# Swapping residues in a minibinder against a DinB-like protein

The target was a DinB-like domain-containing protein from Bacillaceae.

Target sequence: MGTLKAWMDYLNSINGKEHDSFFKPYKEGKWSKAAIISHMMFWDRFFYEERLPHMLKGETLVGITAEQVEEMNKKAEEYAHSGITLQEIIDEALKYRQMLLDKLQDEDLSRTFTIKDRKISLQEYVNGEIEHDEHHLKQLKAK

Starting binder sequence: QLNLSAKQLNALFPEYIMQFILEMAELKNKIETTTDPEKKKLYKKAYDEVARAKEEFKELVWKADQ

In silico complex, binder last:
């Protein structure tokens, strides 16, 4: 739970500030930082809306295909470059991460569910999300 | 499996990490439930190999992103 908050801490550290460079690729051939933030928001929304309700009921979840992953990431990049402001992206990212934190804080993270045919705990799933957070935080903080 | 560009590796990072985590969870369950000491050793070895592969993947993606 504390490491899920690291994403919120980052967003709050840039909140309310101008970052025009965030709409340029952070390195040649890479996403912009705005696109990275949008990507994180889209995956948090997916977790909150599409995964978490089923996990909390102990249901079996289907895996997401590579094509579905690519489509979601494409939409996230398009959203970031759609003419919206960085502040609008940050506000949405804060909203979905806070919704996740609020929902998870009262749950037994040792509870299990199945993705495809593999049993996994909610804590193990959250740990994967934290690894994803750490990956992108390194990109966002890079020179 | 290894012909992905740096941008493609970043885009698929959540899917690949989840696959590693699912495989490790399966092996952890086998370690905890087997009573055969030789099978338990094999599952522990497999678990360690998958965990190492996951860390190597994370390093690969980071290096490709540099």
């Amino acid at each position: 739970m504390g490491t899920l908050k690291a994403w919120m801490d980052y967003l709050n550290s840039i909140n309310g500030k101008e970052h025009d460079s965030f709409f340029k690729p952070y390195k040649e051939g890479k996403w912009s930082k705005a696109a990275i933030i949008s990507h994180m928001m889209f995956w948090d929304r997916f977790f909150y809306e599409e995964r978490l309700p089923h996990m909390l009921k102990g249901e079996t979840l289907v895996g997401i295909t590579a094509e579905q992953v690519e489509e979601m990431n494409k939409k996230a990049e398009e959203y970031a470059h759609s003419g919206i402001t960085l502040q609008e992206i940050i506000d949405e990212a804060l909203k979905y991460r806070q919704m996740l934190l609020d929902k998870l804080q009262d749950e037994d993270l040792s509870r299990t569910f199945t993705i495809k045919d593999r049993k996994i705990s909610l804590q193990e799933y959250v740990n994967g999300e934290i690894e994803h957070d750490e990956h992108h935080l390194k990109q966002l903080k890079a020179k | 499996q290894l012909n992905l560009s740096a941008k493609q590796l970043n885009a698929l990072f959540p899917e690949y990490i989840m696959q590693f985590i699912l495989e490790m969870a399966e092996l952890k369950n086998k370690i905890e439930t087997t009573t055969d000491p030789e099978k338990k050793k094999l599952y522990k070895k497999a678990y360690d190999e998958v965990a190492r592969a996951k860390e190597e993947f994370k390093e690969l993606v980071w290096k490709a992103d540099q």

All structures and binding outcomes here were predicted by computation, and none was measured.

## Aspartate in place of Glu23

Aspartate in place of the binder's Glu23 was predicted to be tolerated, without benefit. Both acidic side chains only grazed target Arg118 from the first helix, so shortening one changed little. The starting design remained the reference, the running best on which each candidate was built.

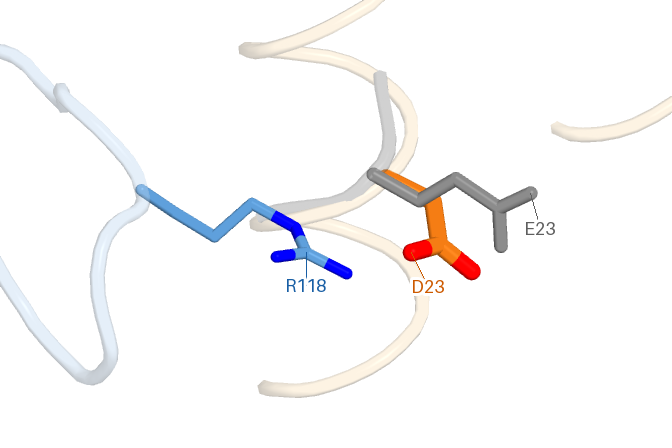
Aspartate (orange) in place of Glu23 (gray), with target Arg118 (blue). Only one of the repeated predictions is pictured each time, with dashes for its possible hydrogen bonds; the text counts only contacts that most of the models share.

## Tyrosine in place of Phe13, arginine in place of Glu15

Tyrosine in place of Phe13 and arginine in place of Glu15, both in the first helix, left predicted affinity about level. Either ring rested on target His132 and His135. Arginine kept glutamate's contacts with target Ala66 and Val69, added Thr65 and hydrogen-bonded to the Ile64 backbone, but the pair brought no net gain and was dropped.

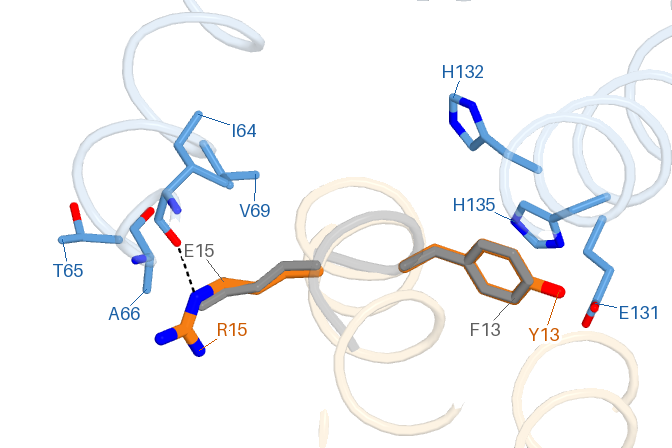
Tyr13 and Arg15 swapped in, with target Ile64, Thr65, Ala66, Val69, His132 and His135.

## Valine in place of Met18

Valine in place of Met18 was expected to reduce affinity. Methionine had reached from the first helix to target Tyr125, whereas valine could not be placed reliably. Its shorter, branched side chain may have lacked the reach, though that reading was tentative. Met18 stayed.

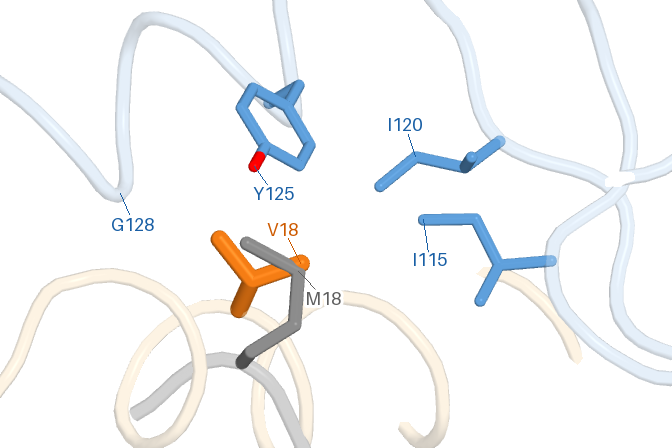
Valine in place of Met18, with target Ile115, Ile120, Tyr125 and Gly128.

## Glycine in place of Pro14

With glycine in place of Pro14, the candidate was far superior by the score and became the reference. Proline had nestled against target Trp43 and His132, while glycine only brushed His132, so contacts did not explain the gain. Proline lacks the backbone hydrogen that helices use for bonding, and removing it may have relaxed the first helix.

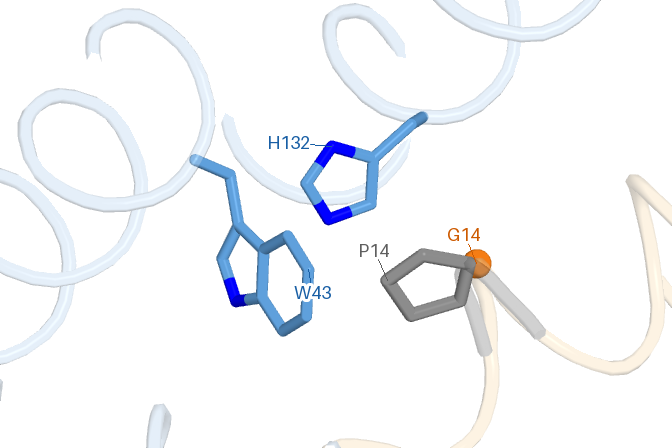
Glycine in place of Pro14, with target Trp43 and His132.

## Tyrosine in place of Lys54

Tyrosine in place of Lys54, in the second helix, was predicted to be severely damaging. Lysine had lain against target Glu131 and formed a salt bridge, a pairing of opposite charges. Neutral tyrosine hardly met that residue, and the lost pairing probably accounted for the decline. The swap was discarded.

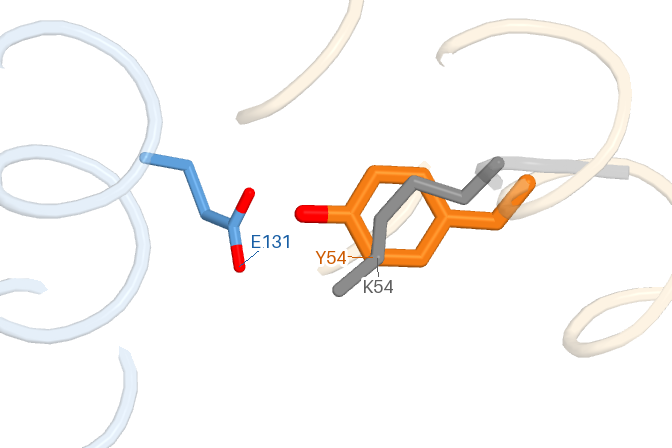
Tyrosine in place of Lys54, with target Glu131.

## Glycine in place of Ala11

Glycine in place of Ala11 was expected to enhance affinity and was carried into the reference. This first-helix position kept its backbone hydrogen bond to target Asn73 but lost its contact with target Trp31. No new contact explained the gain, although removing the methyl group might have eased a tight fit.

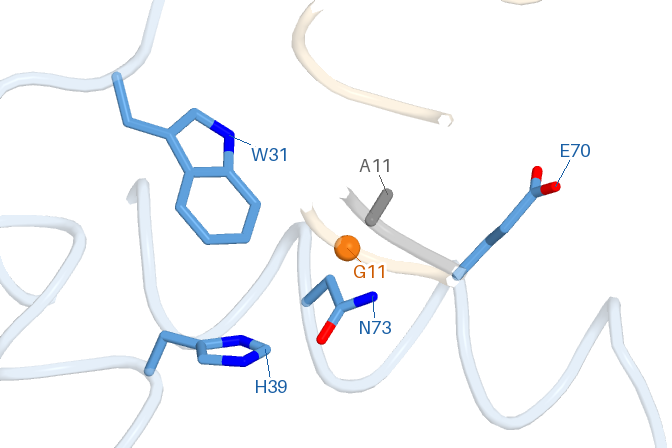
Glycine in place of Ala11, with target Trp31, His39, Glu70 and Asn73.

## Tyrosine in place of Glu15, glutamine in place of Glu26

Tyrosine in place of Glu15, together with glutamine in place of Glu26, was predicted to be advantageous, and both first-helix swaps entered the reference. Glu15 had touched target Val69 and formed a salt bridge with Lys116; tyrosine instead spread its ring over target Thr65, Ala66 and Val69, an uncharged patch. Gln26 stayed against target Arg118, trading a salt bridge for a hydrogen bond, and binder Leu12 gained contact with target Glu70. This candidate alone could not show which swap helped.

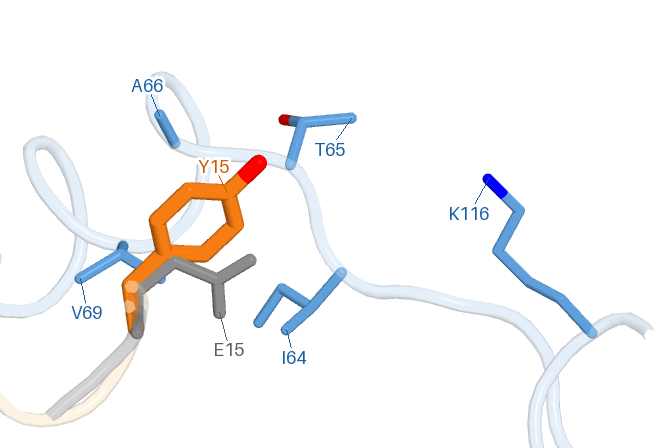
Tyrosine in place of Glu15, with target Thr65, Ala66, Val69 and Lys116.

## Glutamate in place of Gln26

Restoring glutamate in place of Gln26 made little difference to the score, so glutamine stayed. A salt bridge to target Arg118 apparently served about as well as the hydrogen bond. Because Tyr15 was still present, this reversal pointed to tyrosine as the source of the preceding gain.

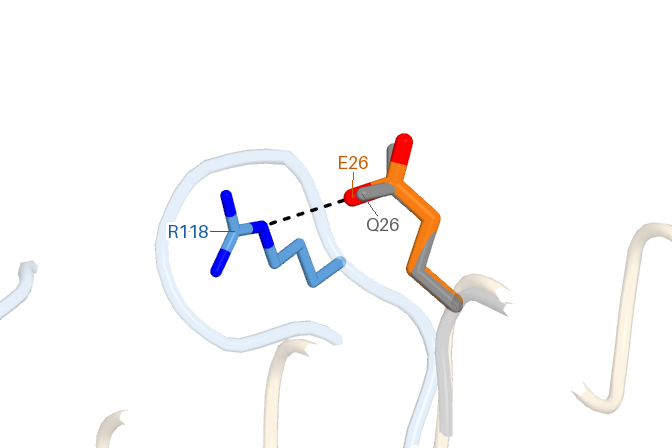
Glutamate in place of Gln26, with target Arg118.

## Threonine in place of Phe13

Threonine in place of Phe13 was predicted to be tolerated but was not adopted. The smaller side chain held on to target His135 and let go of His132, suggesting that an aromatic ring was dispensable here.

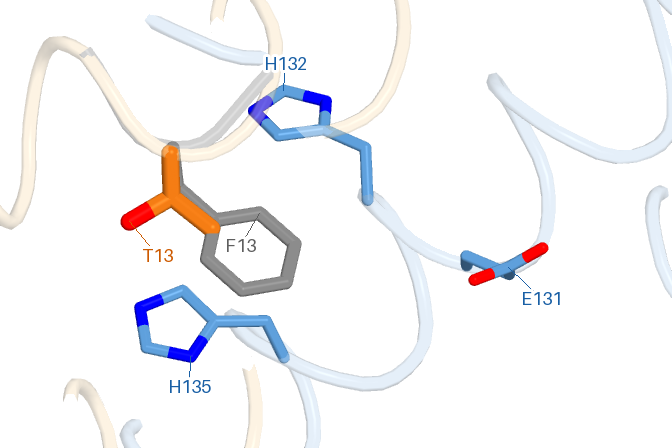
Threonine in place of Phe13, with target Glu131, His132 and His135.

## Lysine in place of Arg52

A candidate with lysine in place of Arg52 scored on a par with the reference, which stood. Both residues were positively charged, and neither made lasting contact with the target from this second-helix position.

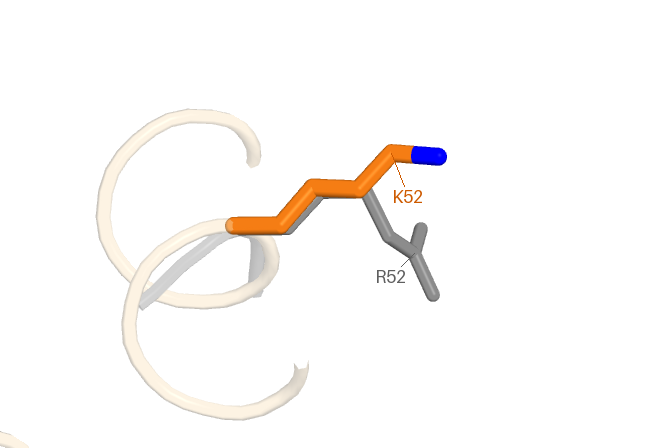
Lysine in place of Arg52, with no target residue near enough to draw.

## Arginine in place of Ala46

Predicted affinity hardly moved with arginine in place of Ala46, and alanine was retained. Neither residue steadily engaged the target, which probably explained why the second helix could accept extra bulk and charge here.

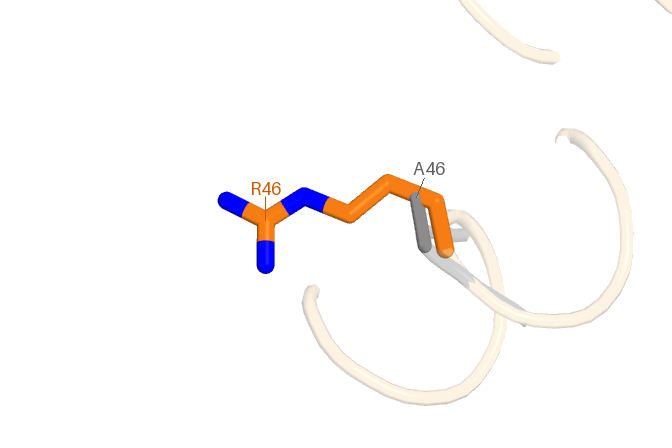
Arginine in place of Ala46, with no target residue close enough to show.

## Aspartate in place of Glu23, arginine in place of Lys28

Combining aspartate in place of Glu23 with arginine in place of Lys28 was neutral by the score, and neither was kept. Each first-helix swap preserved a charge and its salt bridge, position 23 with target Arg118 and position 28 with target Glu124.

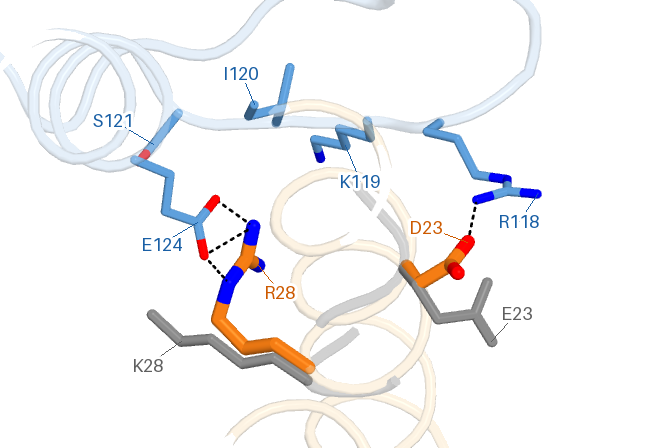
Asp23 and Arg28 swapped in, with target Arg118, Lys119, Ile120 and Glu124.

## Arginine in place of Ile17

Arginine in place of Ile17, in the first helix, was inferior by the score and was set aside. Isoleucine had leaned on target Glu131. Arginine kept that contact, hydrogen-bonded to the target's Gly128 backbone and formed a salt bridge with Glu129. However, binder Ile21 and Lys54 lost their packing against target Glu124 and Glu131, respectively. Disturbing those neighbours may have outweighed the new bonds.

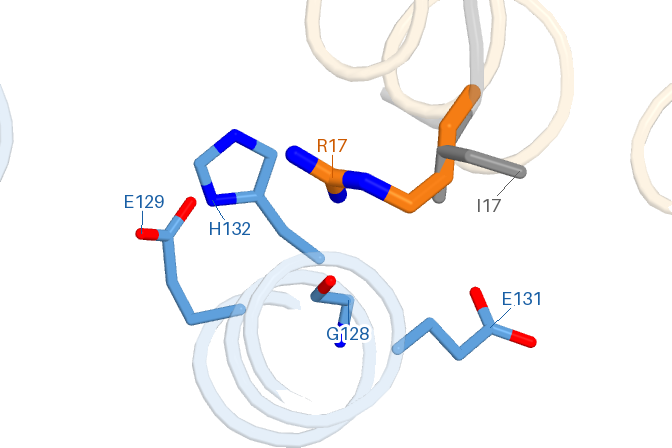
Arginine in place of Ile17, with target Gly128, Glu129 and Glu131.

## Leucine in place of Lys54, alanine in place of Gln66

Leucine in place of Lys54 with alanine in place of Gln66 was expected to reduce affinity, leaving the reference unchanged. Leucine lost both the packing and the salt bridge to target Glu131, while either residue at the binder's tail merely skimmed target Lys27. The missing lysine was the likelier cause, though the swaps were not separated.

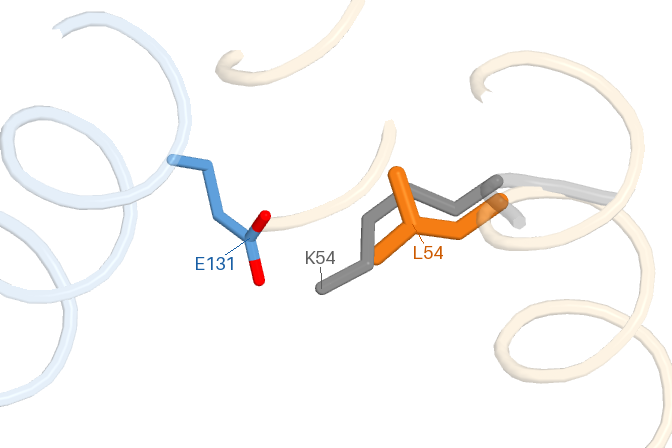
Leucine in place of Lys54, with target Glu131.

## Tyrosine in place of Ile17, methionine in place of Lys54

Tyrosine in place of Ile17 and methionine in place of Lys54 were jointly predicted to be damaging and were dropped. Tyrosine kept contact with target Glu131 and added Gly128, but methionine found no stable partner. Either swap could have contributed, yet a lower predicted affinity again accompanied loss of the Lys54 salt bridge.

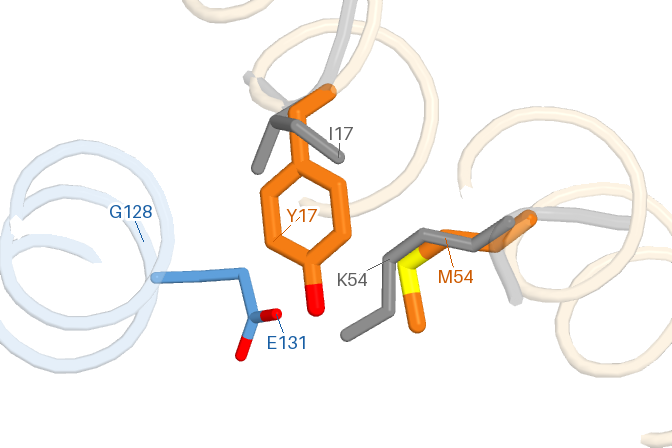
Tyr17 and Met54 swapped in, with target Gly128 and Glu131.

## Arginine in place of Lys28

On its own, arginine in place of Lys28 was predicted to be neutral, so lysine stayed. Both formed a salt bridge with target Glu124, which seemed to accept either positive group.

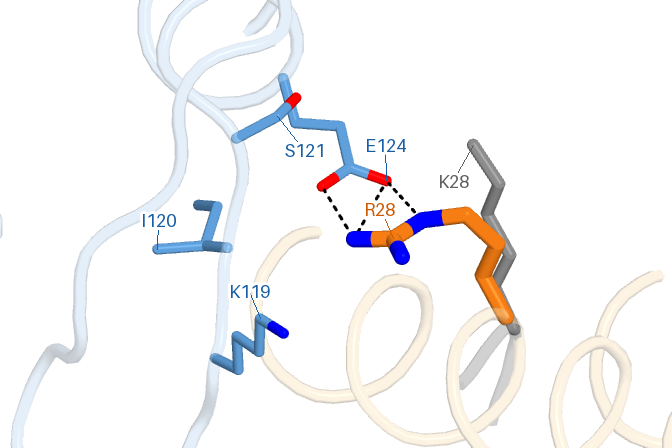
Arginine in place of Lys28, with target Lys119, Ile120, Ser121 and Glu124.

## Tyrosine in place of Gly14

Tyrosine in place of Gly14 scored about level with the reference and was not adopted. Where glycine had scarcely reached target His132, tyrosine pressed against target Trp43, Glu129 and His132 and hydrogen-bonded to Tyr125 and Glu129. Nearby binder residues both gained and lost packing. That so large a residue fitted suggested the earlier gain came from removing proline rather than from making room.

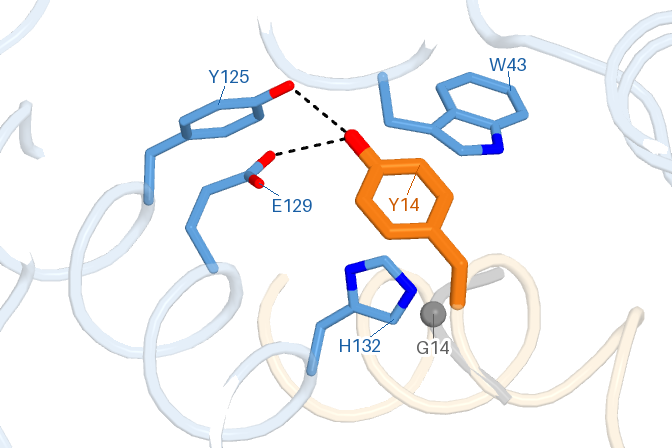
Tyrosine in place of Gly14, with target Trp43, Tyr125, Glu129 and His132.

## Isoleucine in place of Ala25, serine in place of Lys58

The candidate with isoleucine in place of Ala25 and serine in place of Lys58 was inferior by the score and was discarded. In the second helix, serine lost lysine's salt bridge to target Glu131. In the first, isoleucine kept contact with target Ile120 and added Glu124, but binder Leu22 parted from Ile120, and binder Ile21 and Lys28 from Glu124. Crowding, lost charge or both could have been responsible.

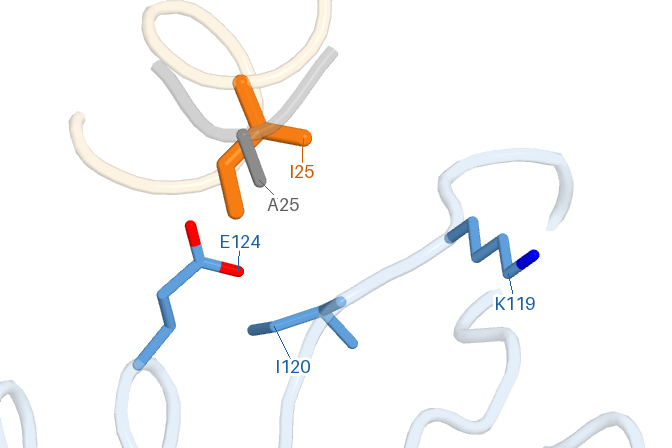
Isoleucine in place of Ala25, with target Lys119, Ile120 and Glu124.

## The final design and what the predictions favored

The best design overall carried Gly11, Gly14, Tyr15 and Gln26. It was far superior to the start by the score, and its interface was predicted with confidence.

Final binder sequence: QLNLSAKQLNGLFGYYIMQFILEMAQLKNKIETTTDPEKKKLYKKAYDEVARAKEEFKELVWKADQ

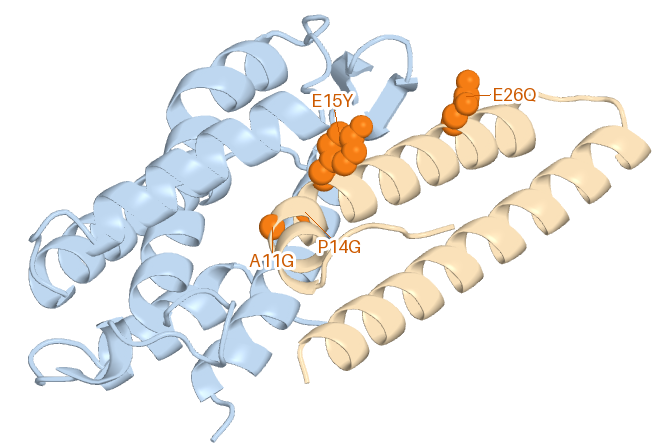
The final complex, with the target pale blue, the binder pale orange and side chains that differed from the start as orange spheres.

Along the binder's first helix, the predictions favored glycine over alanine at 11, glycine or tyrosine over proline at 14, and tyrosine at 15 against target Thr65, Ala66 and Val69. They also preferred isoleucine to arginine at 17, and methionine to valine at 18, beside target Tyr125. Binder Leu22 and Ala25 supplied nonpolar contact with target Ile120, though neither was varied alone. Positions 13, 23, 26 and 28 accepted the alternatives tried.

In the second helix, the predictions favored positive charge facing target Glu131, most clearly from Lys54 and possibly from Lys58. They argued against uncharged residues at 54, against proline at 14, and against adding contacts at the expense of neighbouring ones.